The surface that the binder covered was mostly β-strand, with exposed hydrophobic side chains bordered by charged residues and loops. It belonged to the YcgL domain-containing protein CMD83_09455 from Gammaproteobacteria, and the binder was an antibody Fv.

Target sequence: MSPIVCNVFKGNRKADTYLYVDKREGIARVPPELLGLMGELELALTFVLTPDRTLAREDPAVVVANIETTGYHLQLPPVDEQGQPDR

Starting design: VH: EVQLVQSGAEVKKPGSSVKVSCKASGGTINNLPRSWVRQAPGQGLEWMGGIVPIFGYINYAQKFQGRVTITADESTSTAYMELSSLRSEDTAVYYCARLVERVGPGGNSIVSWGQGTLVTVSS VL: NFMLTQPHSVSESPGKTVTISCTRSSGSIRDDYLYWYQQRPGSAPTTVIYRYSYRPSGVPDRFSGSIDSSSNSASLTISGLKTEDEADYYCQSDDDSNEAWVFGGGTKLTVL

The two are predicted to dock like this:
């Protein structure tokens, strides 16, 4: 179980939506449609990700699994008590 | 054009603490990464640590671990650096900085620096 | 967990070209993005090169950055030197594996 050097991107078209990738692979396995929806990407964080690394909103083990299996993890906006996006 | 505006110069006694603020102005994004860098007189730049509030991410340079605390208030777009147990060798200009890396067309990647805060530690 | 080493000083005449080196002690220069900052006396640093070789908007094209994998180094080259280029120059990398910024020691450029 190897650490991932993880890049986290924010897009300018989707509020509070973040894209996690392995830095070495980059966005190669991210669907072009998703990249289009996110718009211009800005690097928000680079960090060393392990399954037990504390994250504010995400389960680190799920993030690792998604990056390894699918090539990315998508963090969606939080929802309010009525289940609406905090847009 | 986000600008970083820091709190004013301070004179401190050895053994005390200092808390320097760094407010983002001219922009609306309050969850931006902030790094803290200091420069002693006649010396080079030295990284102290950084924060990315939206992810709960904080990291400190080993040299300052245990003496530095970096926090942020997202509602005011302000980051803070507190250095405790001050010594004369902590006399320096303290900068906050933010890296903007845009990867798409029309983006630039720059580091925005605050104006600096002189902290003088003397008896 | 690496160091960046720069010459302490360089000097050159107006109109000429100078190159400032930045050598990485371990791991590859290509592993972590590298930036160049200019700092005039009494001022905060400003970015003149990002990601090895790109210029921010407003930086003259006489500033250029490059890397050389065989010497494990980056270089800042300033052509057509002007007296206003006299400053300290720092390289910096994001050491991603140790989650830290690493600065070079700085180079004082004198334009004589």
């Amino acid at each position: 179980m190897s650490p991932i050097v993880c890049n986290v991107f924010k897009g300018n078209r989707k509020a509070d939506t973040y894209l996690y990738v392995d830095k070495r692979e980059g966005i190669a396995r991210v669907p072009p449609e998703l990249l289009g929806l996110m718009g211009e990407l800005e690097l928000a964080l680079t960090f060393v990700l392990t399954p037990d690394r504390t994250l504010a909103r995400e389960d680190p083990a799920v993030v690792v699994a998604n990056i390894e299996t699918t090539g990315y993890h998508l963090q969606l906006p939080p929802v309010d008590e009525q289940g609406q996006p905090d847009r | 054009e986000v600008q970083l505006v820091q709190s004013g110069a301070e004179v401190k006694k050895p053994g005390s603490s200092v808390k320097v603020s760094c407010k983002a102005s001219g922009g609306t994004i309050n969850n931006l990464p902030r790094s803290w860098v200091r420069q002693a007189p006649g010396q080079g730049l030295e990284w102290m640590g950084g924060i990315v509030p939206i992810f709960g991410y904080i990291n400190y340079a080993q040299k300052f671990q245990g003496r530095v605390t970096i926090t942020a208030d997202e509602s005011t777009s302000t980051a803070y650096m507190e250095l405790s147990s001050l010594r004369s060798e902590d006399t320096a200009v303290y900068y906050c900085a933010r890296l903007v890396e845009r990867v798409g067309p029309g983006g630039n990647s720059i580091v925005s620096w605050g104006q600096g805060t002189l902290v003088t530690v003397s008896s | 967990n690496f160091m960046l080493t720069q010459p302490h000083s360089v000097s050159e005449s107006p109109g000429k070209t100078v190159t400032i080196s930045c050598t990485r002690s371990s791991g590859s220069i290509r592993d972590d993005y590298l930036y160049w900052y200019q700092q005039r006396p009494g001022s905060a640093p400003t970015t003149v090169i990002y990601r090895y070789s790109y210029r921010p908007s407003g930086v003259p094209d006489r500033f250029s950055g490059s890397i050389d994998s065989s010497s494990n180094s980056a270089s800042l080259t300033i052509s057509g030197l002007k007296t206003e280029d006299e400053a300290d120059y720092y390289c910096q990398s994001d050491d991603d594996s140790n989650e830290a910024w690493v600065f070079g020691g700085g180079t004082k450029l004198t334009v004589l």

All structures and binding effects described here were computed, not measured. Binder residues carry H: or L: for the heavy or light chain, target residues have no prefix, and numbering is sequential along each chain.

At the start, H:Phe55 lay against Val8, Tyr18, Ala44 and Leu45, while H:Glu101 and H:Val103 paired their backbones with Leu43 and Leu41. Acidic light-chain residues faced Lys23 and Arg53. Each variant was built on and compared with the baseline, the best design up to that point.

It was H:V52A/H:F55Y that came first, and predicted binding worsened. In CDR-H2, H:Val52 had touched Leu45 beside the patch occupied by H:Phe55. The variant could not be placed reliably, so lost hydrophobic contact was only a possible cause.

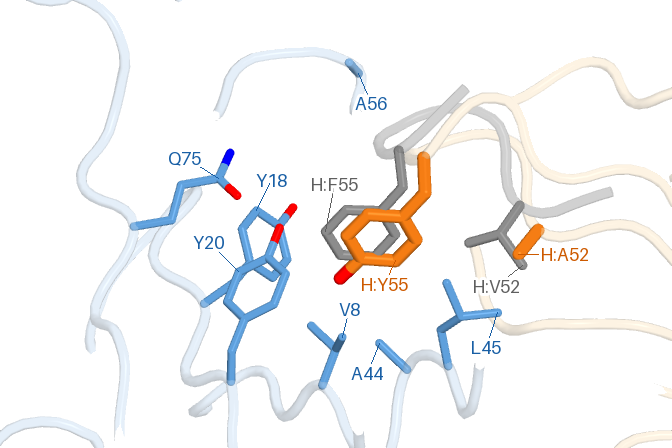
H:V52A/H:F55Y near Val8, Tyr18, Ala44 and Leu45, with old side chains gray, new ones orange and target residues blue. Dashes in these pictures mark polar contacts in a single prediction; the text follows the consensus of the predictions, so the two can differ.

What H:I54A/H:P105S did to predicted binding was weaken it. H:Ile54 had rested on Tyr18, whereas H:Pro105 only grazed Glu40. Alanine may have left the aromatic ring uncovered, but there was no dependable pose to confirm this.

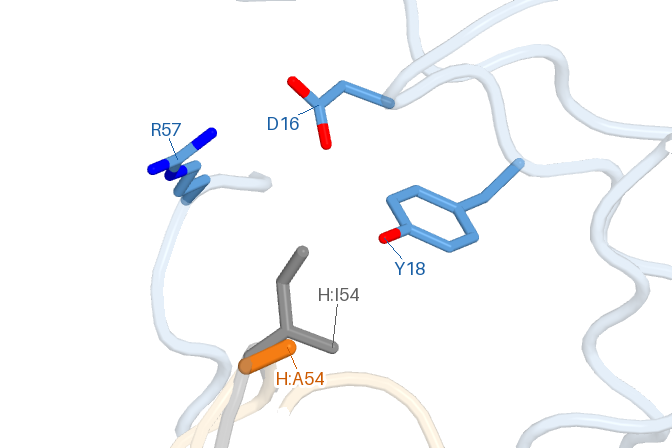
H:I54A with Asp16, Tyr18 and Arg57.

With H:N31D/H:L32N, modelled binding was enhanced, and this variant became the baseline. In CDR-H1, H:Asn31 had lacked a steady partner and H:Leu32 had only brushed Glu42. Now H:Asp31 formed a salt bridge with Lys10 and a hydrogen bond with Tyr18, H:Asn32 also bonded to Lys10, and H:Pro33 settled on Ala44. These gains apparently outweighed having like charges close together, H:Asp31 near Asp16 and H:Arg98 near Lys10.

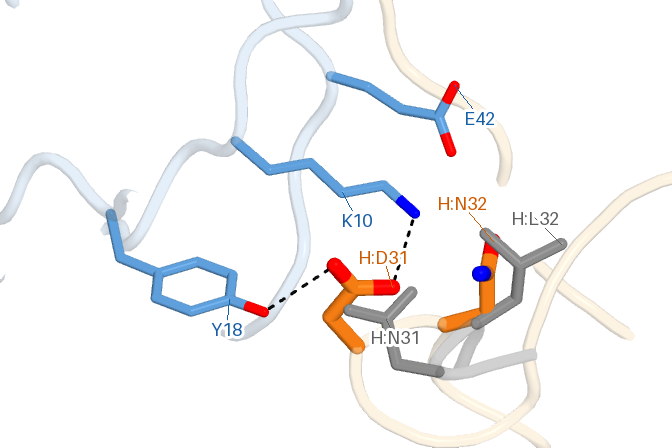
H:N31D/H:L32N with Lys10, Tyr18 and Glu42, the old binder laid onto the new pose.

It was H:R102T/L:E99L that followed, and computed binding worsened sharply. In the baseline, H:Arg102 had formed a salt bridge with Glu40. L:Glu99 had formed another with Arg53, while lying against Phe47 and Val48 and hydrogen-bonding to the Val48 backbone. No reliable pose emerged, but neutral replacements could keep neither bridge, a plausible reason for the decline.

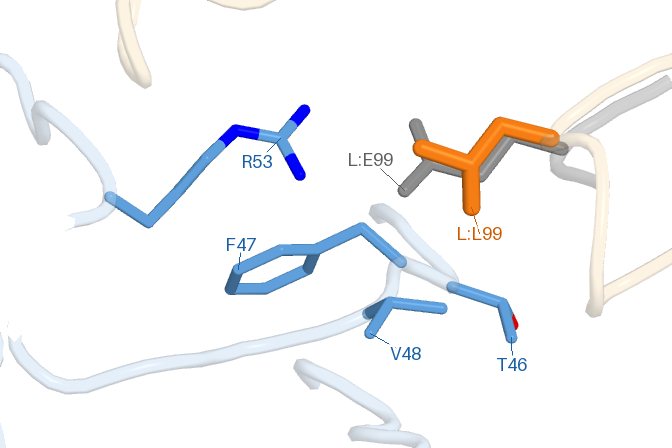
L:E99L with Thr46, Phe47, Val48 and Arg53.

The predicted effect of H:V103M/L:E99V was to weaken binding greatly. H:Val103 had nestled against Phe9 and Leu41, where a longer methionine may have fitted poorly. Valine could not reproduce the polar bonds of L:Glu99 to Arg53 and Val48. With the pose uncertain, both explanations remained inferences.

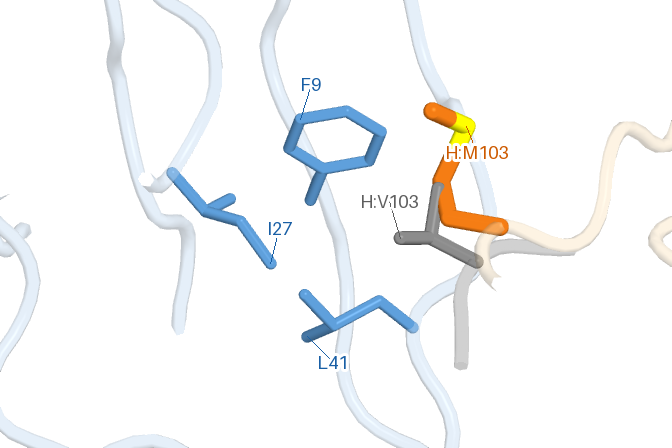
H:V103M with Phe9, Ile27 and Leu41.

When L:D32N/L:D94Y was examined, predicted binding was enhanced, and both mutations joined the baseline. L:Asn32 gave up the aspartate's salt bridge with Lys23. L:Tyr94, replacing a residue with no lasting contact, leaned on Thr46 and hydrogen-bonded to its backbone. Elsewhere, L:Asp96 shifted its packing from Thr46 to Val5, H:Pro33 left Ala44, and H:Asp31 lost a backbone hydrogen bond with Lys10. The tyrosine's reach may have repaid these losses, though neither mutation was tested alone.

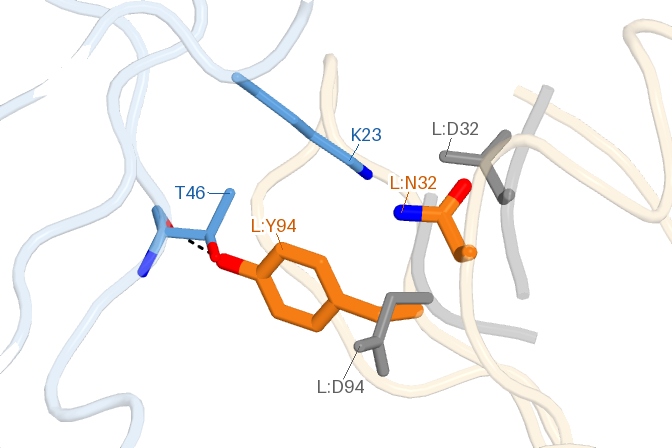
L:D32N/L:D94Y with Lys23 and Thr46.

It was H:I54N/L:E99Y that came next, and modelled binding became far worse. The pose shifted: H:Asn54 bonded to the Gly39 backbone instead of covering Tyr18, and L:Tyr99 met Arg13, Gly36 and Leu37 instead of Phe47, Val48 and Arg53. H:Phe55 also lost Tyr18 and Ala44, and L:Tyr94 lost its bond to Thr46. The new contacts seemed poor substitutes for the old arrangement.

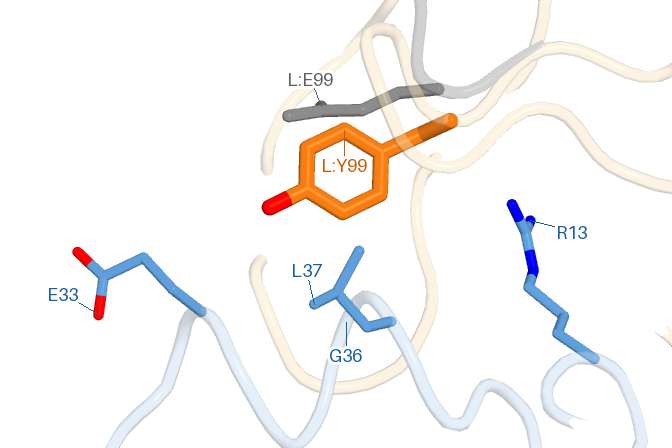
L:E99Y with Arg13, Gly36 and Leu37, the old binder laid onto the new pose.

What H:F55Y/L:D96E did was weaken predicted binding severely. H:Tyr55 kept Val8, Tyr18 and Leu45 but lost the phenylalanine's contact with Ala44 and its backbone bond to Ala56, suggesting that the hydroxyl disturbed the ring's seating. The longer L:Glu96 preserved the Lys23 salt bridge, although nearby L:Glu99 no longer lay against Val48.

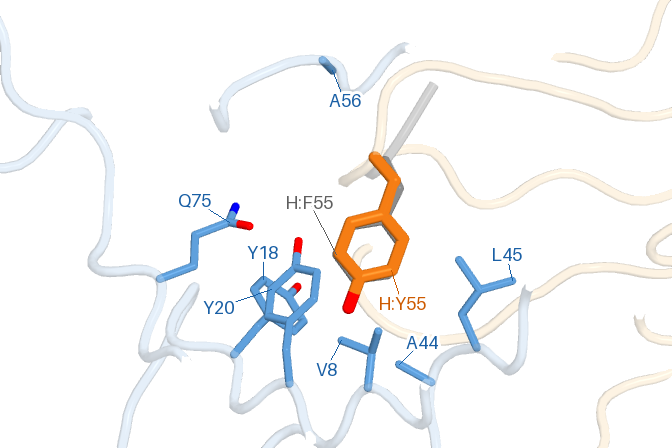
H:F55Y with Val8, Tyr18, Ala44, Leu45 and Ala56.

With L:Y94T/L:D96Y, computed binding was greatly diminished. L:Thr94, presumably too short, lost the tyrosine's hold on Thr46. L:Tyr96 gained contacts with Thr46, Phe47 and the Val48 backbone but forfeited the Lys23 salt bridge, and the backbone bond from L:Asp31 to that lysine also disappeared. Extra packing apparently did not compensate.

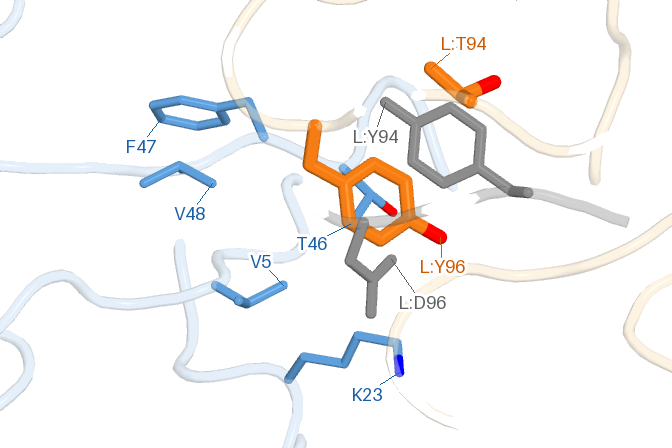
L:Y94T/L:D96Y with Val5, Lys23, Thr46, Phe47 and Val48.

For H:F55H/L:Y94F, the predicted consequence was much worse binding. Histidine offered a smaller, more polar ring to the hydrophobic site of H:Phe55, while phenylalanine lacked the hydroxyl with which L:Tyr94 had probably bonded to the Thr46 backbone. Either could have mattered, and the model gave no trustworthy pose.

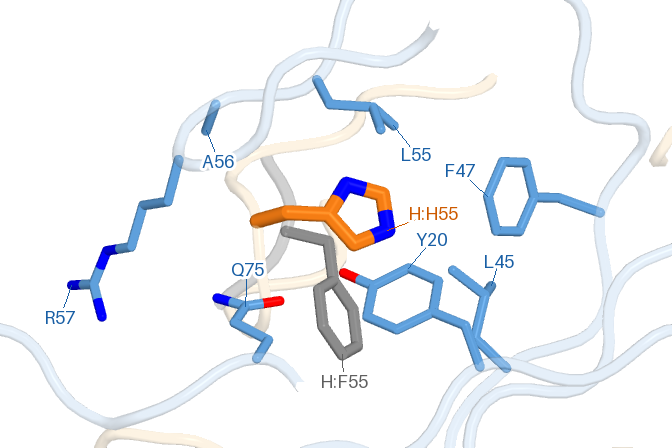
H:F55H with Tyr20, Leu45, Phe47 and Ala56.

What H:D31P/H:G56T did to modelled binding was weaken it. H:Pro31 touched Lys10 and Ala44 but could not keep the aspartate's salt bridge with Lys10. H:Thr56, like the glycine before it, hardly met Ala56, so the lost charge pair seemed the likelier cause, although both mutations also restricted the backbone.

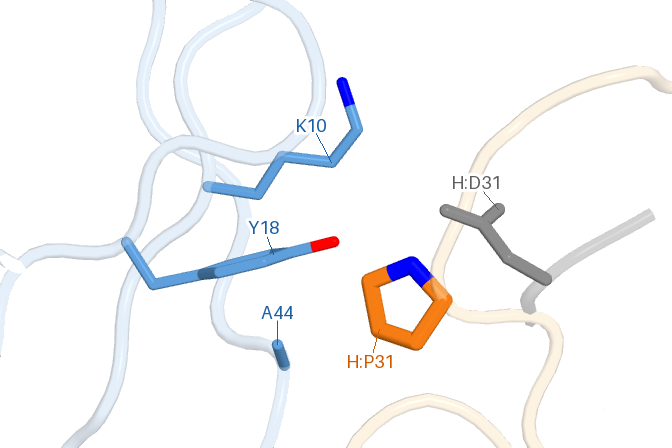
H:D31P with Lys10, Tyr18 and Ala44.

When H:I54R/L:N32D was examined, predicted binding was diminished. H:Arg54 stayed on Tyr18, adding a hydrogen bond to it and a salt bridge with Asp16, while L:Asp32 restored its bridge with Lys23. These contacts did not explain the result, though in general a salt bridge need not repay the cost of stripping water from its charges.

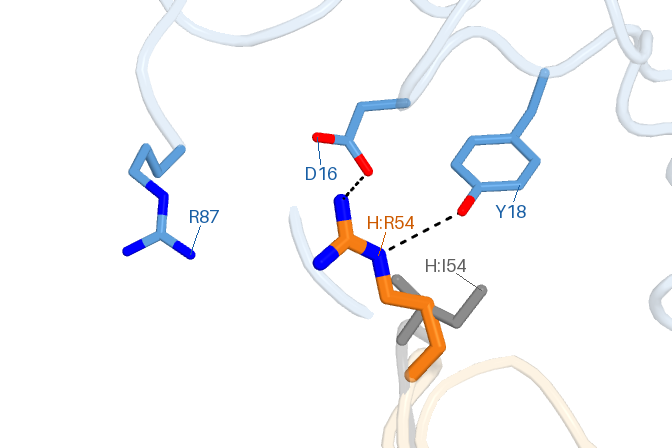
H:I54R with Asp16, Tyr18 and Arg87.

It was H:I54L/L:D96Y that followed, and computed binding fell steeply. H:Leu54 covered Tyr18 as isoleucine had. L:Tyr96 replaced the Lys23 salt bridge with a hydrogen bond, L:Asp31 again lost its bond to Lys23, and H:Val100 left Glu42. Both variants carrying L:D96Y thus suggested that this lysine was better served by aspartate.

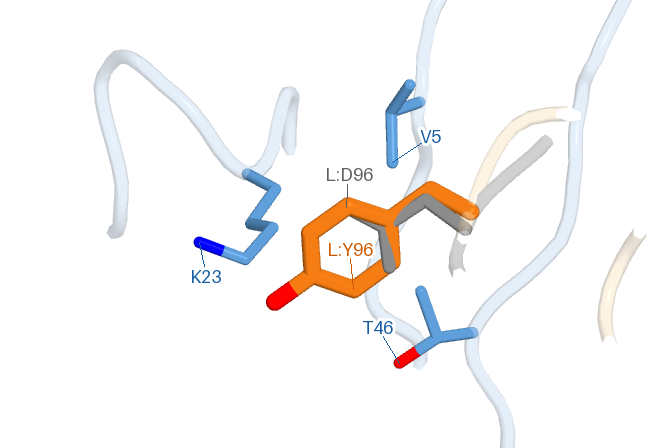
L:D96Y with Val5, Lys23 and Thr46.

The effect of H:N32H/L:Y94S was to weaken predicted binding greatly. H:Asn32 had only skimmed Glu42 in this baseline, whereas L:Tyr94 had held Thr46 across a gap that serine was unlikely to span. The pose was unresolved, so a penalty from the bulkier histidine also remained possible.

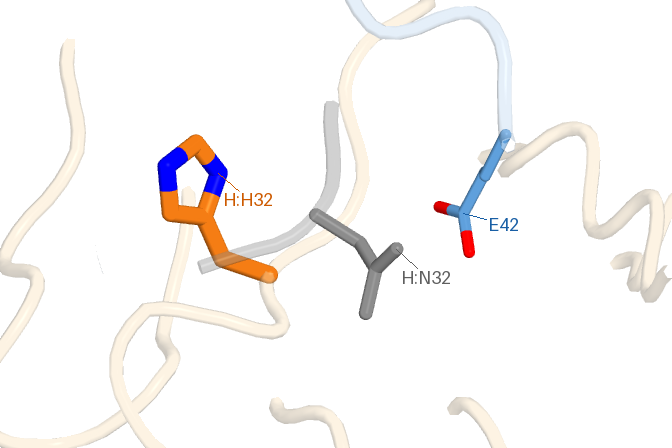
H:N32H beside Glu42, the variant laid onto the earlier design's pose.

With H:V103P/L:N32S, modelled binding was diminished. H:Pro103 kept Phe9 but lost the valine's packing and backbone bond with Leu41, consistent with proline having no amide hydrogen to donate. L:Ser32 gained a hydrogen bond to Lys23, which asparagine had scarcely reached, while H:Asp31 lost its salt bridge with Lys10.

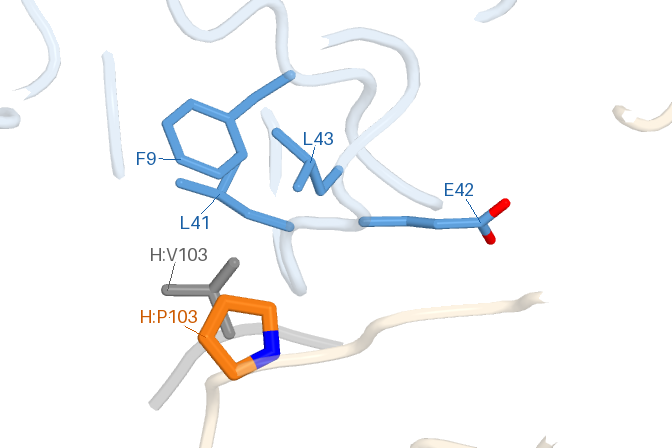
H:V103P with Phe9, Leu41, Glu42 and Leu43.

For H:R34M/L:Y33N, the predicted consequence was much better binding, and the pair was carried forward. Neither position touched the target steadily before or after, but H:Asn32 gained a hydrogen bond to Glu42 and H:Pro33 returned to Ala44. The mutations may have helped CDR-H1 settle from behind the interface, although the contacts did not fully explain so large a gain.

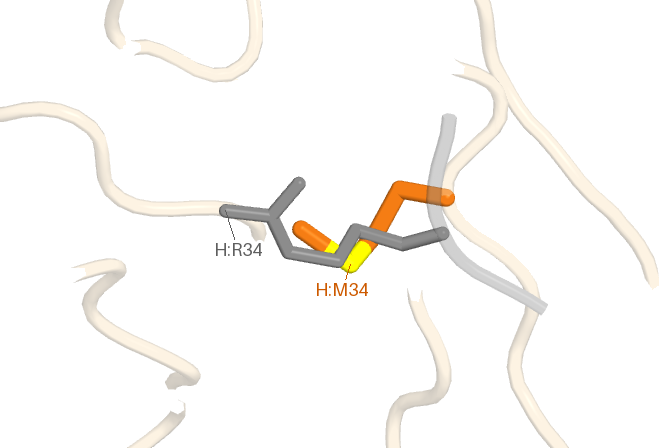
H:R34M, with no target residue close enough to be drawn.

That variant was the best overall, with predicted binding far better than at the start. It combined H:N31D/H:L32N/H:R34M with L:D32N/L:Y33N/L:D94Y.

Final design: VH: EVQLVQSGAEVKKPGSSVKVSCKASGGTINDNPMSWVRQAPGQGLEWMGGIVPIFGYINYAQKFQGRVTITADESTSTAYMELSSLRSEDTAVYYCARLVERVGPGGNSIVSWGQGTLVTVSS VL: NFMLTQPHSVSESPGKTVTISCTRSSGSIRDNNLYWYQQRPGSAPTTVIYRYSYRPSGVPDRFSGSIDSSSNSASLTISGLKTEDEADYYCQSYDDSNEAWVFGGGTKLTVL

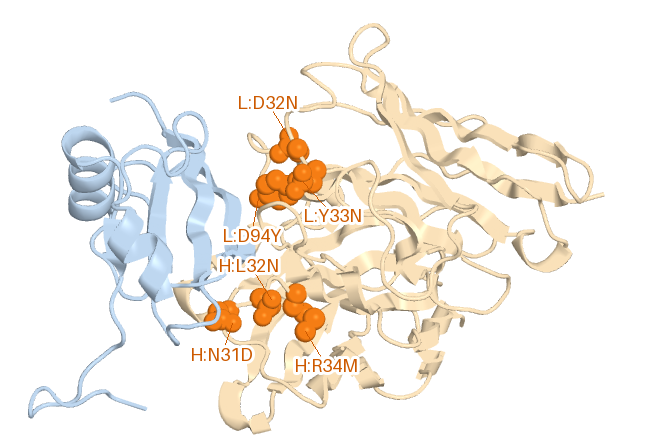
The whole final complex, with the target pale blue, the binder pale orange and side chains that differ from the start as orange spheres.

Because mutations came in pairs, the preferences of single positions remained inferences. In the heavy chain, the predictions favored H:Phe55 on the patch formed by Val8, Tyr18, Tyr20, Ala44 and Leu45, flanked by hydrophobic H:Ile54 and by aromatic H:Tyr57, which was never varied. They also favored compact H:Val103 against Phe9, with the CDR-H3 backbone paired to Leu41 and Leu43, and acidic H:Asp31 with polar H:Asn32 facing Lys10.

In the light chain, they favored the reach and hydroxyl of L:Tyr94 at Thr46, and the acids L:Asp96 and L:Glu99 opposite Lys23 and Arg53. Away from direct contact, H:Met34 and L:Asn33 were preferred as a pair. The changes to avoid, on these predictions, were more polar rings in place of H:Phe55, proline at H:Asp31 or H:Val103, smaller side chains at L:Tyr94, and hydrophobic or aromatic replacements for L:Asp96 and L:Glu99, even where they added contacts.